The target was a bacterial DUF2480 family protein, possibly a single domain of it.

Target sequence: MKTIFLDDFLINGILKEKAFNEKVNKLNWDEFIDKRVLIKGCTNVPVPTWAYLIITARLSQKAKRIYFGEIKRPIEIYNREKSND

Starting antibody Fv, numbered sequentially along each chain: VH: DVQLQESGPSLVKPSQTLSLTCSVTGDSIASDHWSWIRKFPGNRLEYMGFVAIDGKAYYNPSLKSRISITRDTSKNQYYLDLNSVTTEDTATYYCANRTRYYWGQGTLVTVSA VL: DIVLTQSPATLSVTPGNSVSLSCRASQSIEDELHWYQQKSHESPRLLIKYASELASGIPSRFSGSGSGTDFTLSINSVETEDFGMYFCQQGEGLIYTFGGGTKLEIK

The predicted pose of the binder on its target:
């Protein structure tokens, strides 16, 4: 399972929208194709809602499953494998 | 239910282009990734490639110069073109949903003079 | 390329007995290993995904185990409907690879 650590997007301990968008645009999104991906929030700062929404929108075009939270208790938020027929 | 059905010629001459269509019902092809896979005589399976949700295609490097996978979302169909075929391309060809593991019934394509 | 080696090539079993099928990867693929069944004149059917997750609608007599390079498909109390070909597939790369298959046949 792949993990996106939102701590990697911090600049001086905060998430800055302009820098965040620049880093997001430079990611190799193809590495997430049909992967199970965890979005892990920041350890010491609150993550703004827009950061989660941006990452999730990008992942939904690539990933098979998207999880939110911690490695031990991930919350599944998206799963393209599931069909209600 | 999602169903996939391969269609196209069953016999192709060497050096020609093998062209197949996959018709999908029960789901929109615009919302997922869709594969072509072939099974050679002797039960060897080869993943040929897929077209992604965004319309970009990804190919097995062994086929890179010869293969094209495209789609038409208005017809809910996607396509395989394999150029310059030889008798070694004789196989049963399957279309498949990459994410949800649905396969078509398969179509045998024989390459012979 | 990630090479998957299945063994044995053919496995003969009396219905009611249990069997195990092996798949070995040439490099670690973590849990990115899936199992399919293919009967004569049918398309492949998914049995197990991510090494051990039972697919929807598959009987509980099927189970999978392993991680890294060594994987096993187990069938407890084989039924007559279980005879056919079994393939493993790795999902680690963008381009998937398959094992050579194991034929399960009646003894």
């Amino acid at each position: 399972m792949k993990t996106i650590f939102l701590d990697d997007f911090l600049i001086n301990g905060i998430l800055k929208e302009k820098a965040f968008n620049e880093k997001v645009n430079k990611l190799n999104w193809d590495e997430f194709i049909d992967k199970r991906v965890l979005i892990k929030g920041c350890t010491n700062v609150p993550v703004p809602t827009w950061a989660y929404l941006i990452i999730t929108a990008r992942l939904s075009q690539k990933a098979k499953r998207i999880y939110f939270g911690e490695i031990k208790r991930p919350i599944e938020i998206y799963n393209r494998e599931k069909s209600n027929d | 239910d999602v169903q996939l059905q391969e269609s196209g010629p069953s016999l192709v001459k060497p050096s020609q282009t093998l062209s197949l269509t996959c018709s999908v019902t029960g789901d929109s092809i615009a919302s997922d990734h869709w594969s072509w896979i072939r099974k050679f005589p002797g039960n060897r399976l080869e993943y040929m490639g897929f077209v992604a949700i965004d319309g970009k295609a990804y190919y097995n490097p062994s086929l890179k110069s010869r293969i094209s996978i495209t789609r038409d979302t208005s017809k809910n169909q996607y396509y395989l073109d394999l150029n310059s075929v030889t008798t070694e391309d004789t196989a049963t060809y399957y279309c498949a949903n990459r994410t949800r593991y649905y396969w078509g019934q398969g179509t045998l394509v024989t390459v012979s003079a | 390329d990630i090479v998957l080696t299945q063994s044995p090539a053919t496995l003969s079993v009396t219905p009611g007995n249990s069997v195990s099928l092996s798949c070995r990867a040439s490099q670690s693929i973590e849990d990115e290993l899936h199992w399919y069944q293919q009967k004569s004149h049918e398309s492949p059917r998914l049995l197990i995904k991510y090494a051990s997750e039972l697919a929807s609608g598959i009987p509980s007599r099927f189970s999978g185990s392993g991680s890294g390079t060594d994987f096993t498909l187990s069938i407890n109390s084989v039924e007559t409907e279980d005879f056919g070909m079994y393939f493993c597939q790795q999902g680690e790369g963008l381009i998937y690879t398959f094992g050579g298959g194991t034929k399960l046949e009646i003894k």

All the structures and binding outcomes described here were predicted by computer, and none was measured.

The first mutant, heavy Arg98 to Met, was predicted to bind about as well as the starting design, which served as the baseline. The arginine, in CDR-H3, had lain against the target's Asp34 and formed a salt bridge with it, whereas methionine made a backbone hydrogen bond to target Lys64. Heavy Thr99 and Tyr101 lost hydrogen bonds, but heavy His33 and light Tyr96 gained them to Asp34, as did light Glu30 to the backbone of target Met1. Finding other partners for Asp34 may have offset the lost salt bridge. The baseline kept Arg98.

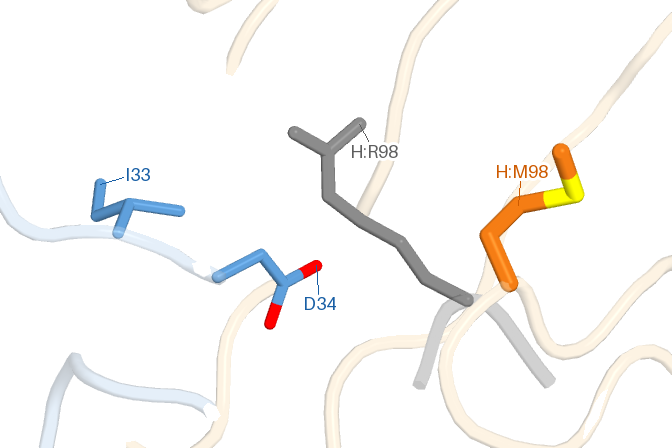
Heavy Arg98 to Met, with the old side chain in gray, the new one in orange, and target Ile33 and Asp34 in blue. Here and below, any dashes link polar atoms that lie close in one sampled model; the discussion ignores those that don't recur across predictions.

Modelled in complex with the target, the heavy His33 to Ile mutant seemed no different from the baseline as a binder. This CDR-H1 histidine had rested on target Asp34 and hydrogen-bonded to the backbone of Lys62, while isoleucine only grazed the target's own Ile33. Heavy Thr99 lost its hydrogen bonds to target Asp34 and Arg80, but light Tyr96 and the backbone of heavy Ser31, respectively, took over those partners. The histidine's contacts appeared replaceable, though the change earned no place in the baseline.

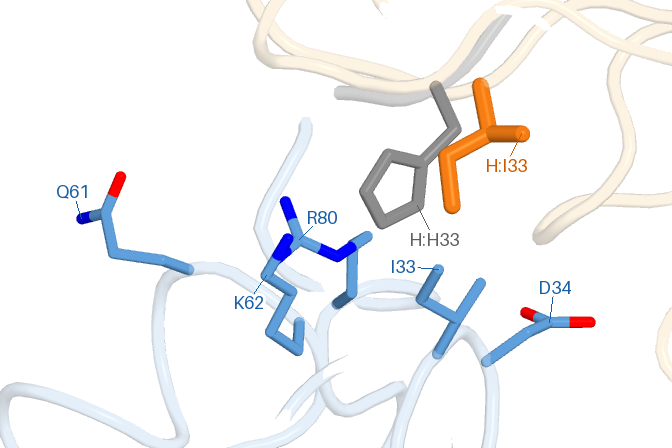
Heavy His33 to Ile, shown with target Ile33, Asp34, Gln61, Lys62 and Arg80.

Heavy His33 was also changed to Asp, and the computed outcome was a decline in binding. The model could not place this mutant reliably, so there were no new contacts to read. Since isoleucine had been tolerated, losing the histidine was unlikely to be the whole problem. More probably, a carboxylate was unwelcome so near target Asp34. His33 stayed.

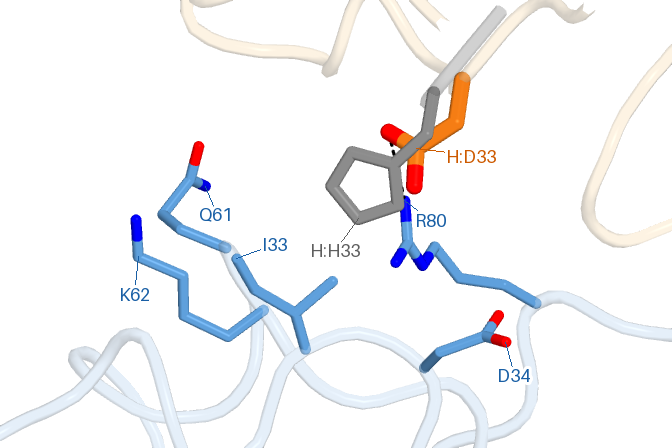
Heavy His33 to Asp, with target Ile33, Asp34, Gln61, Lys62 and Arg80 around it.

With light Tyr50 to Phe, the antibody ended up binding better in the prediction. The CDR-L2 tyrosine had leaned on target Arg36 and hydrogen-bonded to Lys64. Phenylalanine gave up that bond but lay against Arg36, Lys64 and Arg65 together, and the long aliphatic stems of such residues can make a good bed for an aromatic ring. Heavy Thr99 traded its packing against Lys64 for a backbone hydrogen bond, while target Arg80 gained a bond to the heavy Ser31 backbone and lost one to Thr99, along with its contact with heavy Ile53. This mutant became the baseline.

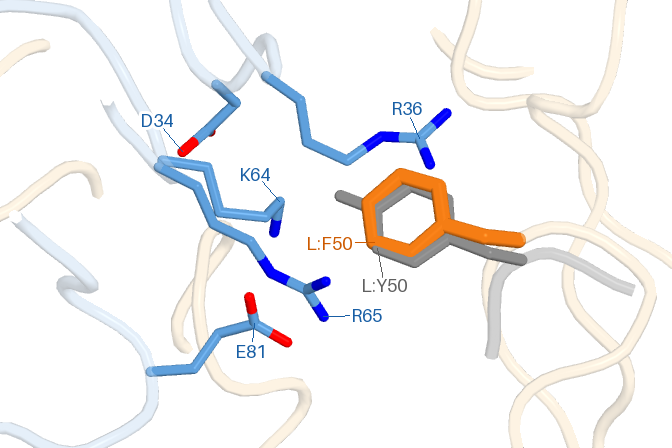
Light Tyr50 to Phe, shown with target Asp34, Arg36, Lys64, Arg65 and Glu81.

Given heavy Tyr58 to Phe, the model expected improved binding. In CDR-H2, the ring continued to cover target Asp30 and Ile33, losing only its hydrogen bond to Asp30. Elsewhere, heavy Asp54 came close to the like charge of Asp30, and heavy Arg100 lost a hydrogen bond to target Ser83. None of this accounted for a gain, although the hydroxyl may have cost more to desolvate than its bond repaid. Phe58 was carried forward alongside light Phe50.

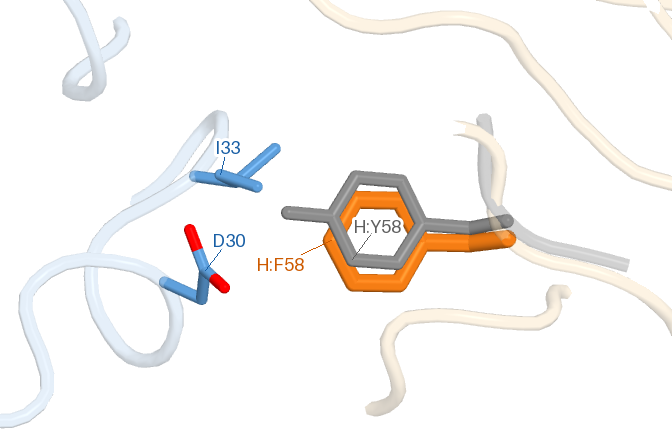
Heavy Tyr58 to Phe, beside target Asp30 and Ile33.

If light Leu94 were changed to Phe, the model indicated, the target would be held more weakly than by the baseline. The CDR-L3 leucine had sat against target Ile33, a natural hydrophobic pairing, but the larger ring met Asp30 instead. Salt bridges from heavy Asp32 to target Arg80 and from light Glu92 to target Lys35 also disappeared. The ring probably fitted the leucine's space poorly, and Leu94 was retained.

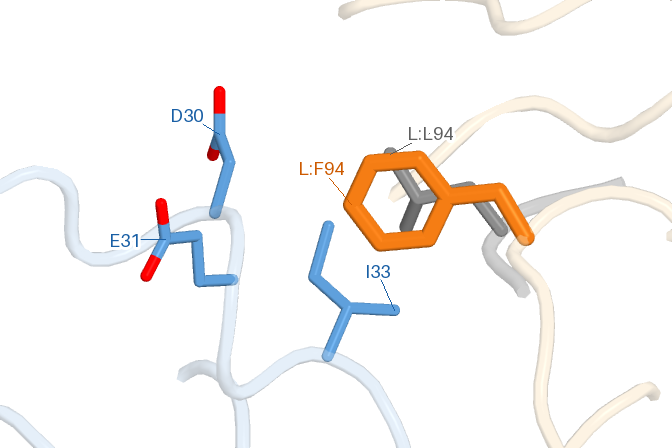
Light Leu94 to Phe, shown with target Asp30, Glu31 and Ile33.

The light Phe50 to Tyr mutant, which restored the original residue with heavy Phe58 now present, was a worse predicted binder than the baseline. Tyrosine still touched target Arg36 and Arg65, but again met Lys64 through a hydrogen bond in place of packing. Heavy Thr99 reverted from a backbone bond with Lys64 to simple contact, and heavy Asp32 approached the like charge of target Asp34. The preference for phenylalanine thus held in both backgrounds, perhaps because it left Lys64 free to bond with the CDR-H3 backbone. Phe50 remained.

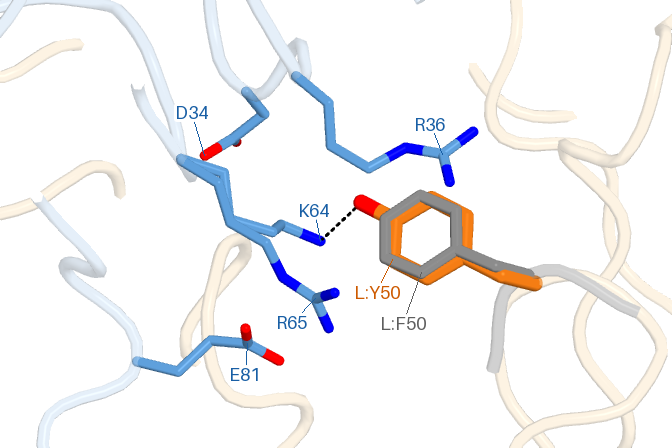
Light Phe50 to Tyr, among target Asp34, Arg36, Lys64, Arg65 and Glu81.

In the modelled complex, light Glu92 to Lys seemed to give a weaker binder. The CDR-L3 glutamate had held target Lys35 by both a backbone hydrogen bond and a salt bridge. Lysine kept the backbone bond, but the salt bridge was gone and one positive charge now faced another, which was the likely cost. The change was dropped.

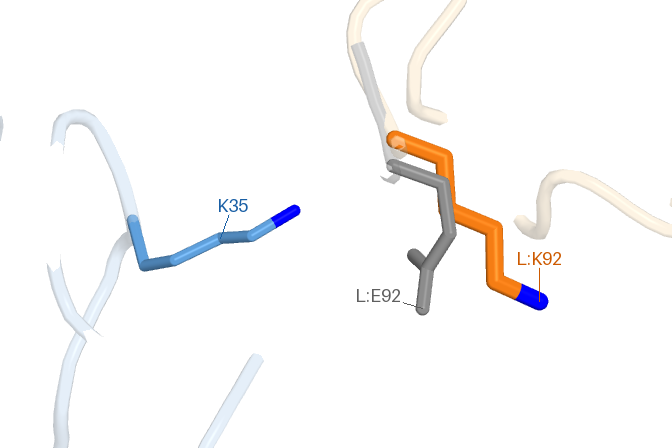
Light Glu92 to Lys, next to target Lys35.

Light Glu32 was changed to Trp, and the predicted result was a steep decline in binding. This CDR-L1 glutamate had formed a salt bridge with target Arg36, and with tryptophan there the model found no trustworthy arrangement of the complex. The change removed a complementary charge and added a bulky ring at once, so either could have been responsible. The baseline kept Glu32.

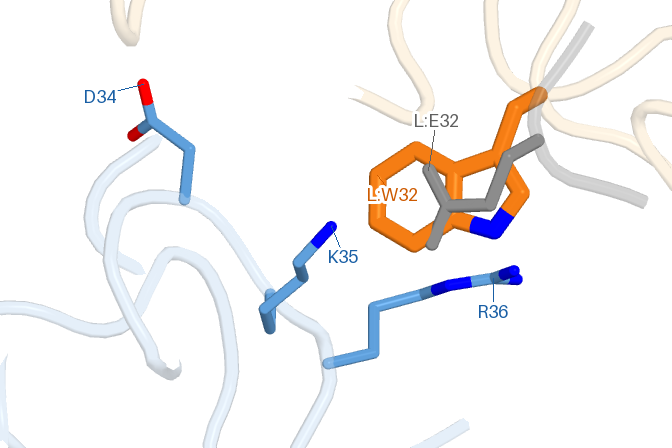
Light Glu32 to Trp, shown with target Asp34, Lys35 and Arg36.

As for light Ser56 to Asn, the antibody was computed to bind about as well as before. Neither residue, at the end of CDR-L2, made a lasting contact with the target, so exchanging one small polar side chain for another presumably had little to act on. The serine was left in place.

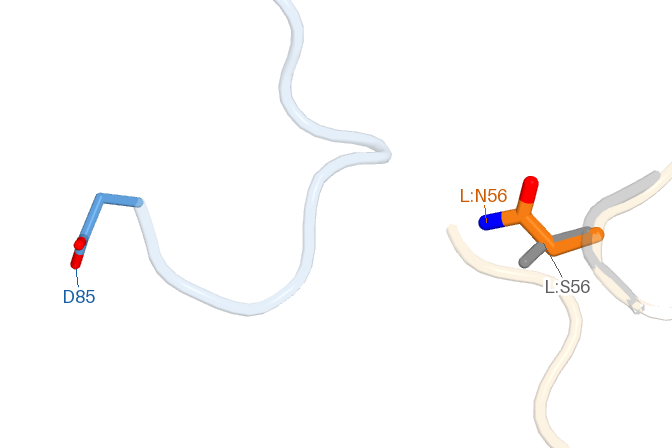
Light Ser56 to Asn, with target Asp85.

For heavy Ile53 to Pro, the model expected greatly diminished binding. The CDR-H2 isoleucine had nestled against target Gln61, whereas proline made no consistent contact, and heavy His33 lost its hydrogen bond to the backbone of target Lys62. Proline restricts the backbone and lacks an amide hydrogen, so it may have reshaped the loop as well as removing a contact. Ile53 was kept.

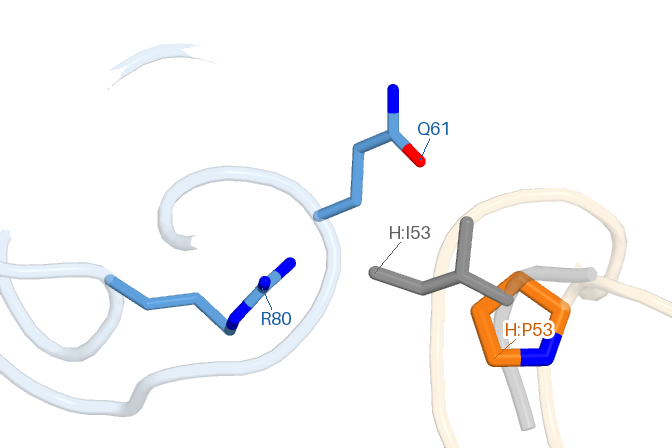
Heavy Ile53 to Pro, near target Gln61 and Arg80.

Were heavy Asp32 changed to Ser, the prediction ran, the target would be held more tightly. The CDR-H1 aspartate had lain against target Arg80 in a salt bridge, and serine had no steady contact at all. However, heavy Thr99 now settled against target Asp34, and heavy Arg100 gained a hydrogen bond to the Arg80 backbone. A smaller, neutral residue may have let CDR-H3 seat better, or eased repulsion from Asp34, which the aspartate had approached in an earlier mutant. Ser32 joined the two phenylalanines in the baseline.

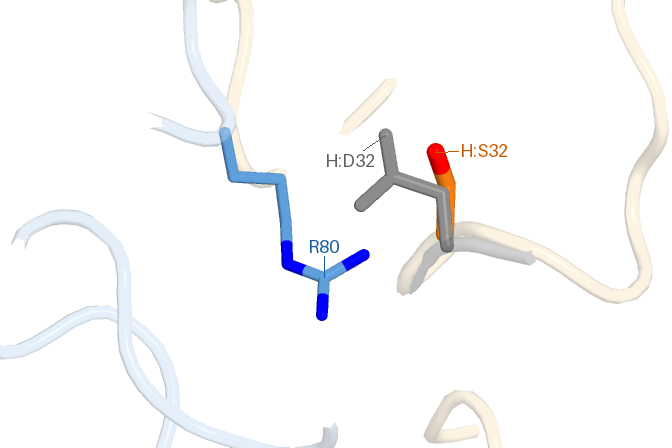
Heavy Asp32 to Ser, beside target Arg80.

Against this baseline, the heavy Ser31 to Phe mutant was predicted to be a worse binder. Both residues made the same backbone hydrogen bond from CDR-H1 to target Arg80, so the contacts did not explain the difference. The ring found no partner and may simply have been left exposed to solvent. Ser31 stayed.

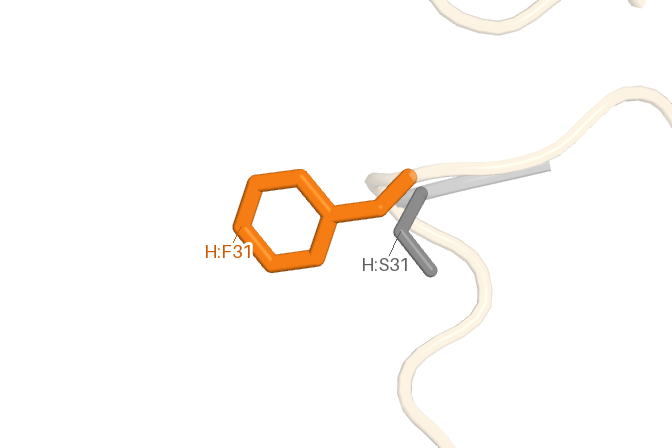
Heavy Ser31 to Phe, with no target residue close enough to be drawn.

Heavy Thr99 to Arg, once modelled with the target, appeared to make a much weaker binder. This CDR-H3 threonine had been wedged against target Asp34 and Arg80, hydrogen-bonding to Asp34 and, through its backbone, to Lys64. The arginine mutant could not be positioned with any certainty. Although arginine might have paired with Asp34, it was probably too long for the site and would have brought positive charge close to Lys64 and Arg80. The threonine was retained.

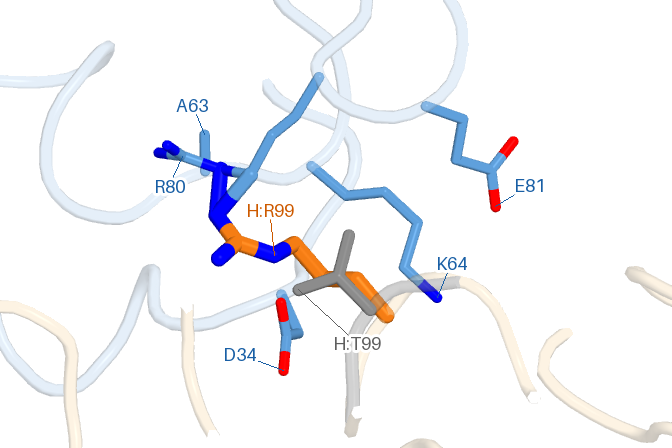
Heavy Thr99 to Arg, shown with target Asp34, Ala63, Lys64, Arg80 and Glu81.

When heavy Phe58 was changed to Thr, modelled binding declined. The ring had spanned target Asp30 and Ile33, and the short threonine kept hold of neither. Taken with the earlier tyrosine, this suggested that the position's value lay in the reach and packing surface of a ring, with no need for a hydroxyl. The baseline kept Phe58.

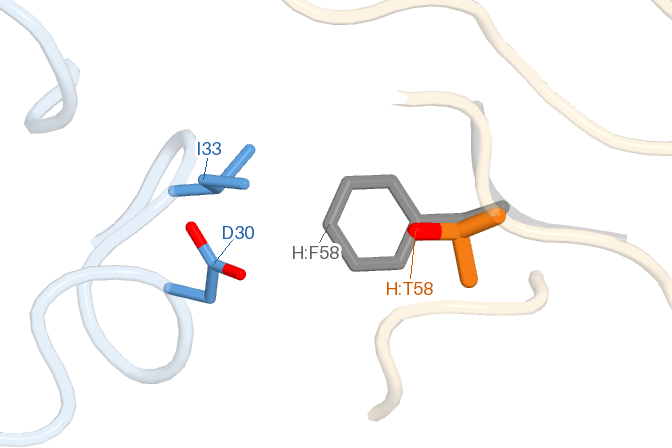
Heavy Phe58 to Thr, beside target Asp30 and Ile33.

With heavy Tyr101 to Gln, the antibody ended up binding far worse in the prediction. The CDR-H3 tyrosine had hydrogen-bonded to target Lys64, and glutamine made no stable contact. The losses spread: heavy Thr99 slipped from a backbone bond with Lys64 to packing alone, and heavy Ser31 and Arg100 both lost their hydrogen bonds to target Arg80. Because the tyrosine's own bond had vanished without penalty in the Met98 mutant, its ring may have mattered more, as a brace for the loop. Tyr101 was kept.

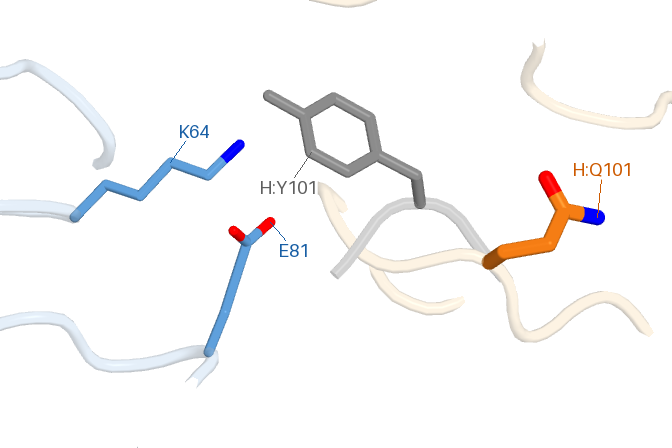
Heavy Tyr101 to Gln, near target Lys64 and Glu81.

The best design overall therefore carried heavy Asp32 to Ser, heavy Tyr58 to Phe and light Tyr50 to Phe. It was predicted to bind far better than the starting antibody, and its interface was modelled with confidence.

Final sequence: VH: DVQLQESGPSLVKPSQTLSLTCSVTGDSIASSHWSWIRKFPGNRLEYMGFVAIDGKAFYNPSLKSRISITRDTSKNQYYLDLNSVTTEDTATYYCANRTRYYWGQGTLVTVSA VL: DIVLTQSPATLSVTPGNSVSLSCRASQSIEDELHWYQQKSHESPRLLIKFASELASGIPSRFSGSGSGTDFTLSINSVETEDFGMYFCQQGEGLIYTFGGGTKLEIK

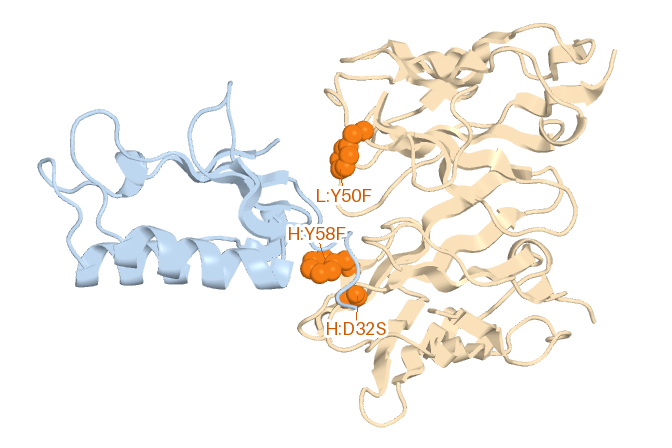
The whole final complex, with the target in pale blue, the antibody in pale orange, and the side chains that differ from the start as orange spheres.

Taken together, the predictions favored a binder that met this highly charged surface with a few well-fitted hydrophobic groups and well-placed acids. Phenylalanine was preferred to tyrosine both at light 50, against target Arg36, Lys64 and Arg65, and at heavy 58, over target Asp30 and Ile33. Aliphatic side chains suited light 94, where leucine met target Ile33, and heavy 53, where isoleucine met Gln61. Glutamates were favored at light 32 and 92, opposite target Arg36 and Lys35. In CDR-H3, the model preferred a compact threonine at heavy 99, between target Asp34, Lys64 and Arg80, and a tyrosine at heavy 101, with small neutral serines nearby at heavy 31 and 32.

The predictions went against acids at heavy 32 and 33, a positive charge at light 92, proline at heavy 53, the loss of the rings at heavy 58 and 101, and extra bulk at heavy 31 and 99 or light 32 and 94. Heavy 98, heavy 33 and light 56 each tolerated an uncharged substitute. A polar contact was not in itself a reason to keep a residue, since each change that improved predicted binding gave up a hydrogen bond or a salt bridge.